Designing a minibinder against Gardnerella UPF0102 protein BFS05_00335

Target sequence: MKETHYTYEPYSDYALENTKYEYSEELIRSKISNLAEALCEEKDSKAIGALGETYASFKLIQKGWILLNRNWHSRFGELDIVMLTPDKILVFIEVKTRRSTRCGIPLEAITYKKRLKTRKTAMKWLQENGSQVRHCSTRFDAISITIPSKAIPSKNTNSDTQFSNEENIQFKHIQGAF

Starting binder, 72 residues in three helices: MSSRRLVKFEAEELAILAYQFRRGGIRNELARKRARRALKSAEKAAKKSPSAEKLAEEVRRQAEIFRRELDR

Predicted starting complex, target first:
């Protein structure tokens, strides 16, 4: 008989950690919800950035994208996320996470210098790993995550949508952005 | 990133690998590289912080399991 979730064992850190690190489709959904809550509550800017990269990763995993690397380093720079789409497009993804103000400040574009550095780093990744992954093309995407300010009250009375932290986070995925 | 956060990140990497593996994901040298990287990173973090050692032990165990599965 096949079991679809694991038994909780309250007296063992190993069992708890093992349970935490075995994913199913439902546990991925729960992970995304917990990450959304953490993004809305976190105040440290470095932690917000890391949470944003993780949030983006799991949102794409949920969509069936295959994660190949996160936080990949080379002497030329770093890659936030490397994934393969169901259509076999190898995608290098940059993630920007910020807390919005009420004035709707425009998102900062990825600088020309950062774009060049990312492309050079991606070429190194392809040199090292590209032959291991069947793909028909490559692409560079940007994901912008905007977290609402705590001070913004609801202006509409659709209360069901206001309970979800995930619906309060703007998630903008720009395919082929650079 | 604190040592405990780093080890948690690497445990998460292994869990994502396991998830993708069970669903017919990539079984190749890249998957092996990711598992080895996770292990090496966790061990380095555990040397810097005893509080991370217990999590690093779990990463070691999971990486060994995946190494065996990736080689079958």
């Amino acid at each position: 008989m096949k079991e679809t979730h694991y038994t909780y064992e309250p007296y063992s850190d190993y069992a708890l950690e093992n349970t935490k690190y075995e994913y199913s489709e439902e546990l991925i959904r729960s992970k995304i919800s917990n990450l959304a809550e953490a993004l809305c509550e976190e105040k440290d800017s470095k932690a917000i950035g890391a949470l944003g990269e993780t949030y983006a990763s799991f949102k794409l995993i949920q969509k069936g994208w295959i994660l190949l690397n996160r936080n990949w380093h080379s002497r030329f720079g770093e890659l936030d996320i490397v994934m393969l789409t169901p259509d076999k497009i190898l995608v290098f993804i940059e993630v920007k996470t910020r807390r919005s103000t009420r004035c709707g400040i425009p998102l900062e574009a990825i600088t020309y210098k950062k774009r060049l550095k990312t492309r050079k780093t991606a070429m190194k990744w392809l040199q090292e790993n590209g032959s291991q992954v069947r793909h028909c093309s490559t692409r560079f995407d940007a994901i912008s995550i905007t977290i609402p300010s705590k001070a913004i009250p609801s202006k509409n009375t659709n209360s069901d949508t206001q309970f979800s932290n995930e619906e309060n986070i703007q998630f903008k995925h720009i395919q082929g952005a650079f | 990133m604190s040592s405990r956060r780093l080890v948690k990140f690497e445990a998460e990497e292994l869990a994502i690998l396991a998830y993708q593996f069970r669903r017919g994901g990539i079984r190749n040298e890249l998957a092996r590289k990711r598992a080895r990287r996770a292990l090496k990173s966790a061990e380095k973090a555990a040397k810097k912080s005893p509080s991370a050692e217990k999590l690093a032990e779990e990463v070691r165990r999971q990486a060994e399991i995946f190494r065996r599965e990736l080689d079958r």

The site has a largely hydrophobic patch formed by target Y21, Y23, I28, F58, I61, I66 and L67, bordered by charged E25, K31 and R70. The binder's first helix lies across it, while its second helix reaches target L68, W125, N129 and Q132. Every structure and outcome here is computed, with no measurements behind it. Swaps always name binder residues, and each variant is built on the running best.

Q: Would the K33H, L55D variant be predicted to outcompete the starting binder?

A: Yes, plausibly it would. In helix 2, K33 hydrogen-bonds to target N129, whereas H33 bonds to and rests against target Q132. The pose shifts, and binder E12 gains a hydrogen bond to target Y23. Position 55 has no lasting target contact, but neither swap is tested alone. Both enter the running best.

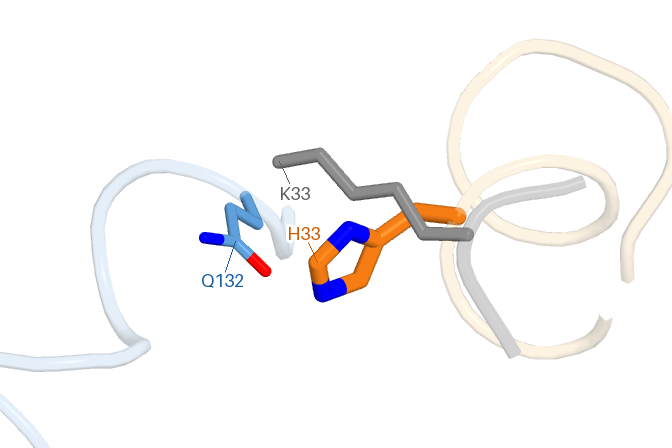
K33H beside target Q132, with the old binder laid onto the new pose, the old side chain gray, the new orange and the target blue. These views use one predicted model apiece and draw its polar contacts as dashes; the text counts only contacts that most of the models share.

Q: What's the predicted binding outcome of A11E, E13F, Y19I and E58D?

A: A large reduction, with no reliable pose. In the running best, E13 forms a salt bridge with target R70, Y19 spreads over target Y23, I28 and I61, and A11 and E58 touch target Y21. Phenylalanine cannot form that bridge, and isoleucine probably covers less surface than tyrosine.

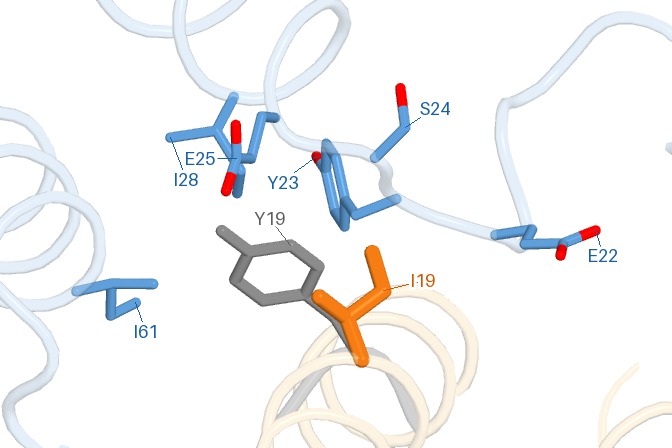
Y19I laid onto the earlier pose, near target Y23, I28 and I61.

Q: Predicted gain, loss or no change from R34A, S51D, E58L and Q62K?

A: A large loss. Alanine cannot keep binder R34's hydrogen bond to the backbone of target L67, and the swaps at 58 and 62 alter helix 3 beside target Y21. With no dependable pose for the variant, the cause stays uncertain.

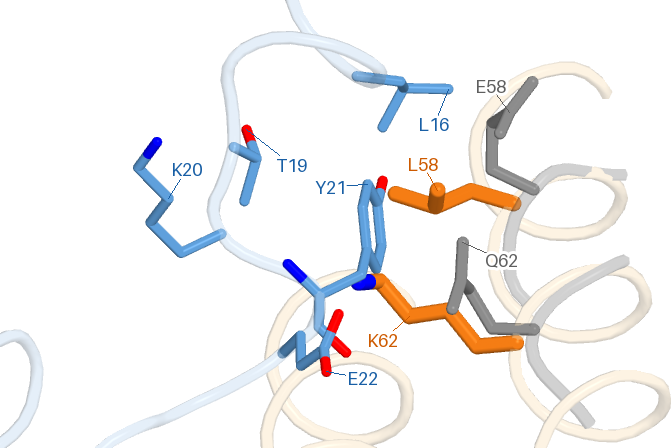
E58L and Q62K laid onto the earlier pose, near target K20 and Y21.

Q: Would you expect the E12L, I16A variant to be a gain or a loss for binding?

A: Seemingly a large loss, and no convincing pose emerges. Binder E12 pairs with target K31 and R70, while binder I16 nestles among target Y23, F58, I61 and L67. Removing the charge and shrinking the hydrophobic side chain together probably undermines the center of the interface.

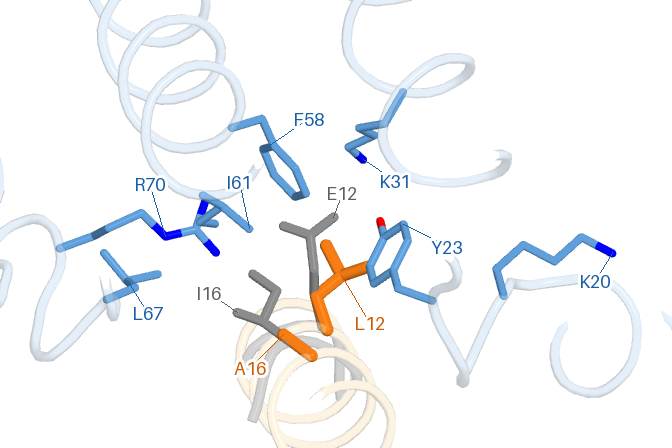
E12L and I16A laid onto the earlier pose, near target K31, F58 and R70.

Q: Would the E12G, R22L, P50R, E58L variant be predicted to outcompete the running best?

A: No, plausibly it would lose heavily, and it cannot be placed with confidence. Glycine removes binder E12's salt bridges and may loosen helix 1. E58L also changes a contact with target Y21, so the blame may be shared.

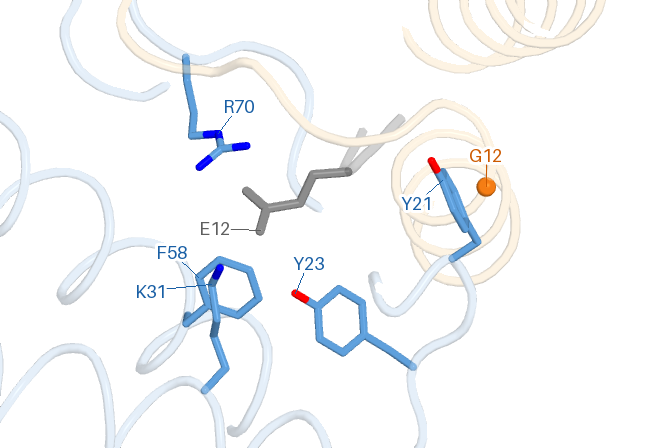
E12G laid onto the earlier pose, near target Y23, K31 and R70.

Q: What's the predicted binding outcome of L6R, G25R, N28K and K54G?

A: An improvement. Loop residue G25 only grazes the target, whereas R25 lies against target G64 and I66 and hydrogen-bonds to the backbone of I61. The other swapped positions make no stable contact, so arginine's reach at 25 is a plausible explanation, though the pose also moves. All four swaps carry forward.

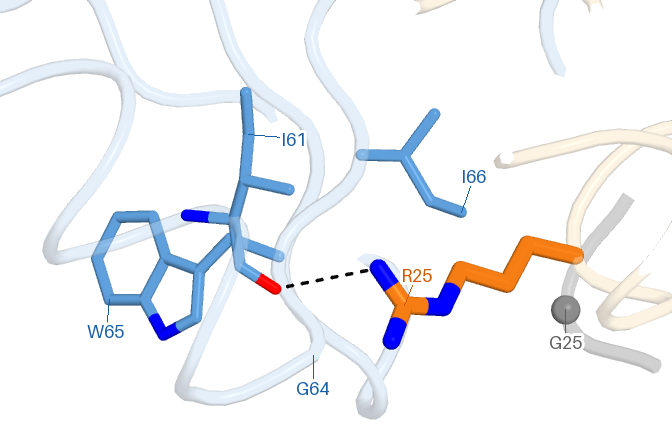
G25R beside target I61, G64 and I66.

Q: Predicted gain, loss or no change from A15Q, I16L, R37A and I65L?

A: A large loss. Position 15 loses target Y21, position 16 loses target L67, and position 37 drops its hydrogen bond to target N129. As the pose shifts, binder Y19 also leaves target I61. The patch may need a close fit that a larger residue at 15 or different branching at 16 disturbs.

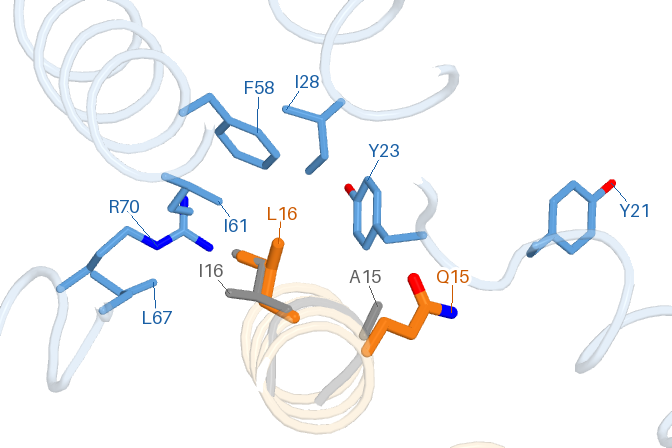
I16L and A15Q among target Y21, Y23, F58 and L67.

Q: Would you expect the F9Q, E13N, R34L, Q62F variant to be a gain or a loss?

A: Seemingly a gain. Q9 keeps F9's contact with target R70 and adds a hydrogen bond to target N71. F62 keeps target Y21 and also engages target Y14, giving helix 3 an aromatic foothold. In the shifted pose, binder R6 bonds to the backbone of target R70 and N71. These additions may outweigh N13 trading a salt bridge to target R70 for a hydrogen bond, and L34 losing bonds to target L68 and N69. This variant becomes the running best.

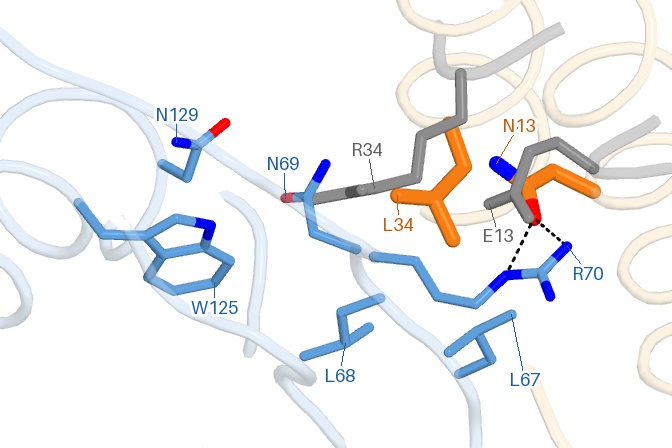
R34L and E13N near target L68, N69 and R70.

Q: Would the Q9R, H33K, E58Q, I65E variant be predicted to outcompete the running best?

A: No, plausibly it would lose. R9 retains Q9's contacts but brings positive charge close to target R70, and binder R6 loses its bonds to the target backbone. Positions 58 and 65 let go of target K20, Y21 and Y14. New hydrogen bonds from K33 to target E128 and N129 apparently do not compensate.

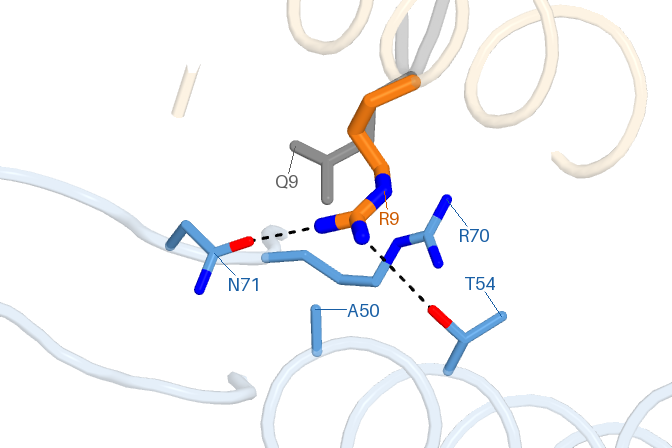
Q9R beside target R70 and N71.

Q: What's the predicted binding outcome of Q9P, Y19W, R25V and R37S?

A: A large reduction. P9 loses target R70 and N71 and may distort helix 1. V25 retains only target I66, and S37 gives up hydrogen bonds to target L68, N69 and N129. W19 keeps tyrosine's packing partners, making it a less obvious suspect.

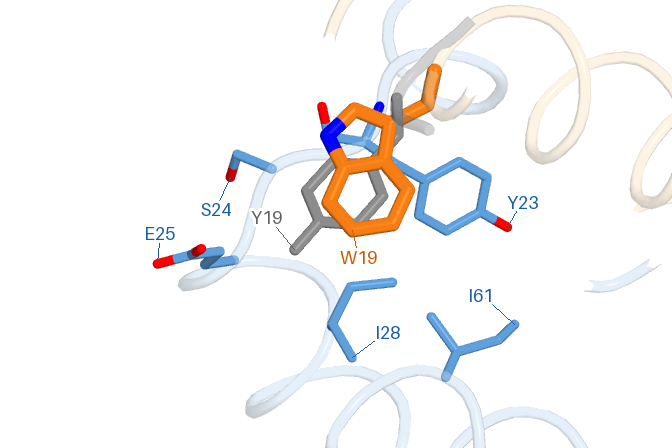
Y19W among target Y23, I28 and I61.

Q: Predicted gain, loss or no change from H33N and R37D?

A: No real change, so the running best stays. N33 remains against target Q132 and adds a hydrogen bond, while D37 loses arginine's bonds to target L68, N69 and N129. Those bonds either matter little or are offset, perhaps by N33 or by binder R27 moving away from the like-charged target R134.

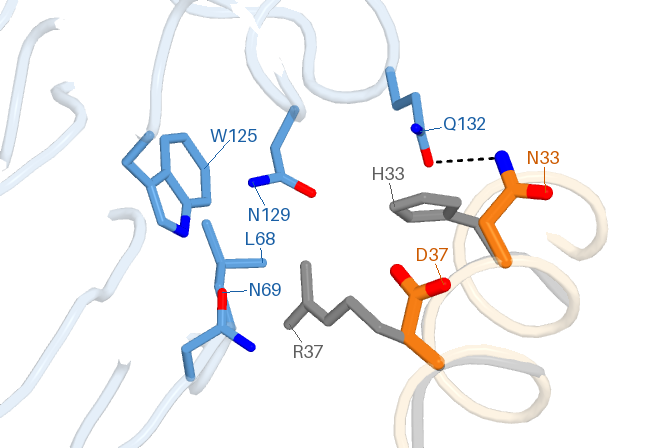
R37D and H33N near target N69, N129 and Q132.

Q: Would you expect the Y19F, S41T, E58Q, I65E variant to be a gain or a loss?

A: Seemingly neither; it is a wash and is not kept. F19 still covers target Y23, S24 and I28, suggesting that tyrosine's hydroxyl is dispensable. Q58 exchanges target K20 and Y21 for the backbone of target Y11, and E65 leaves target Y14. Tolerance of E58Q and I65E here points toward Q9R or H33K in the earlier variant sharing them.

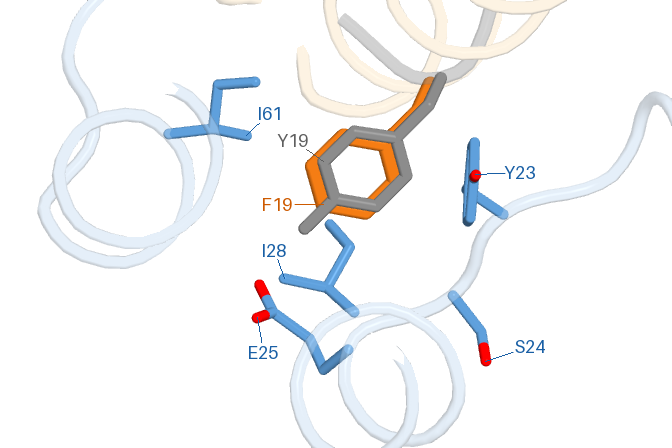
Y19F among target Y23, S24, E25 and I28.

Q: Would the Q9K, R25E, F66A, R72T variant be predicted to outcompete the running best?

A: No, plausibly it would lose by a wide margin. E25 loses the backbone bond to target I61 and only brushes G64 and I66; glutamate lacks arginine's hydrogen-bond donors. K9 keeps its contacts, though its charge may suit target R70 poorly. Positions 66 and 72 sit off the interface, but F66A could weaken the binder's fold.

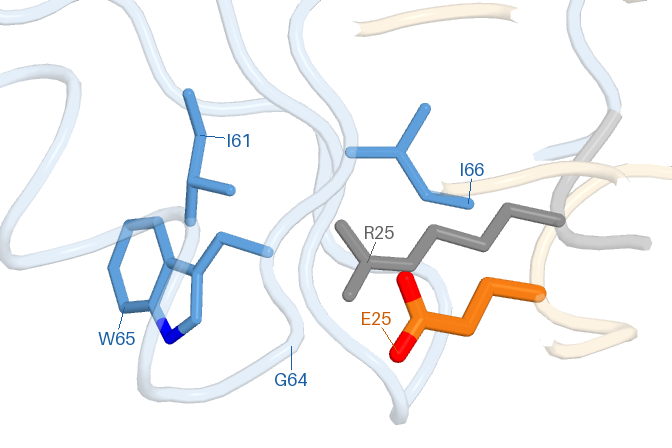
R25E beside target I61, G64 and I66.

Q: What's the predicted binding outcome of R23Q, H33F, E58N and I65E?

A: No meaningful shift, and the running best stands. Positions 23 and 58 lose salt bridges to target E25 and K20, respectively. N58 meets target Y14 as E65 leaves it, and F33 touches target N129 as well as Q132. These outer charge pairs appear replaceable.

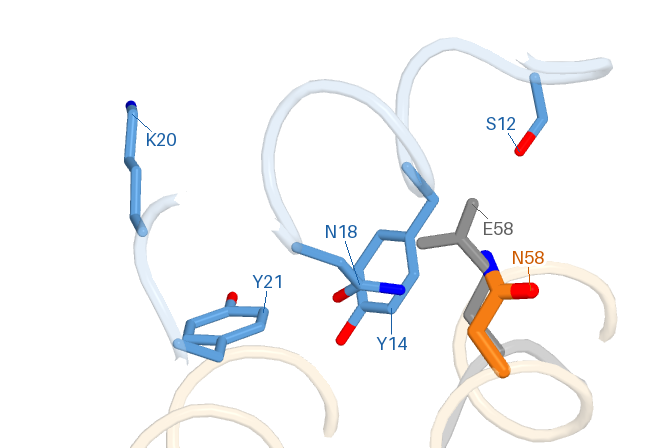
E58N near target Y14, K20 and Y21.

Q: Predicted gain, loss or no change from A11T, Y19K, R23K and F66E?

A: A large loss. K19 gains a salt bridge to target E25 but loses target S24 and I61, while K23 preserves arginine's bridge. T11 leaves target Y21, and binder R25 loses its bond to target I61. An extra charge pair seems a poor substitute for aromatic packing, although no swap is isolated.

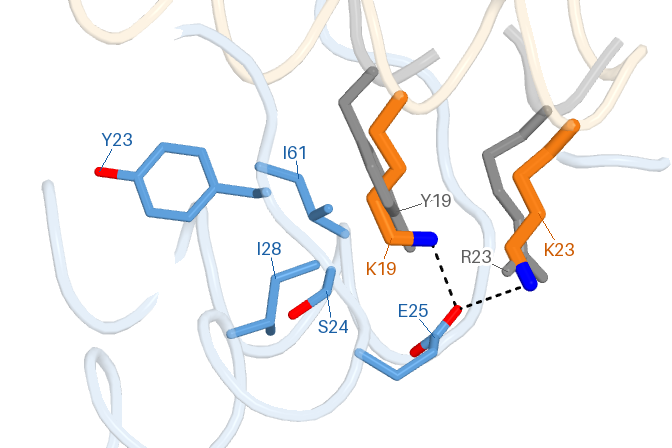
Y19K and R23K near target Y23, E25 and I61.

The best design overall carries L6R, F9Q, E13N, G25R, N28K, K33H, R34L, K54G, L55D and Q62F, and is predicted to bind far better than the start, with a confidently modelled interface.

Its sequence: MSSRRRVKQEAENLAILAYQFRRGRIRKELARHLARRALKSAEKAAKKSPSAEGDAEEVRRFAEIFRRELDR

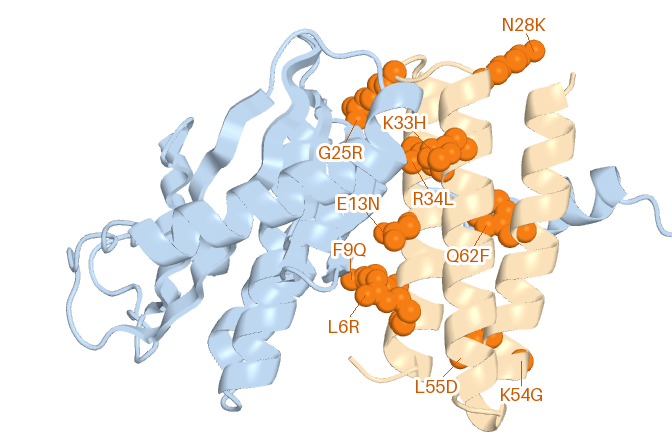
The whole final complex, with the target pale blue, the binder pale orange and side chains that differ from the start as orange spheres.

The predictions favor a binder anchored by helix 1: acidic E12 between target K31 and R70, small A11 and A15 against target Y21, branched I16 in the hydrophobic patch, and an aromatic ring at 19 over target Y23 and I28. Around that core, they favor neutral, polar Q9 and N13 beside target R70, arginines at 6 and 25 that reach the target backbone, and F62 against target Y14 and Y21. Binder positions 23, 33, 37, 58 and 65 appear more forgiving.

The predictions disfavor stripping the charge from binder position 12, reshaping 16, enlarging 11 or 15, removing the ring at 19, placing proline or positive charge at 9, and putting valine or glutamate at 25. Because the swaps come in groups, each of these preferences remains an inference.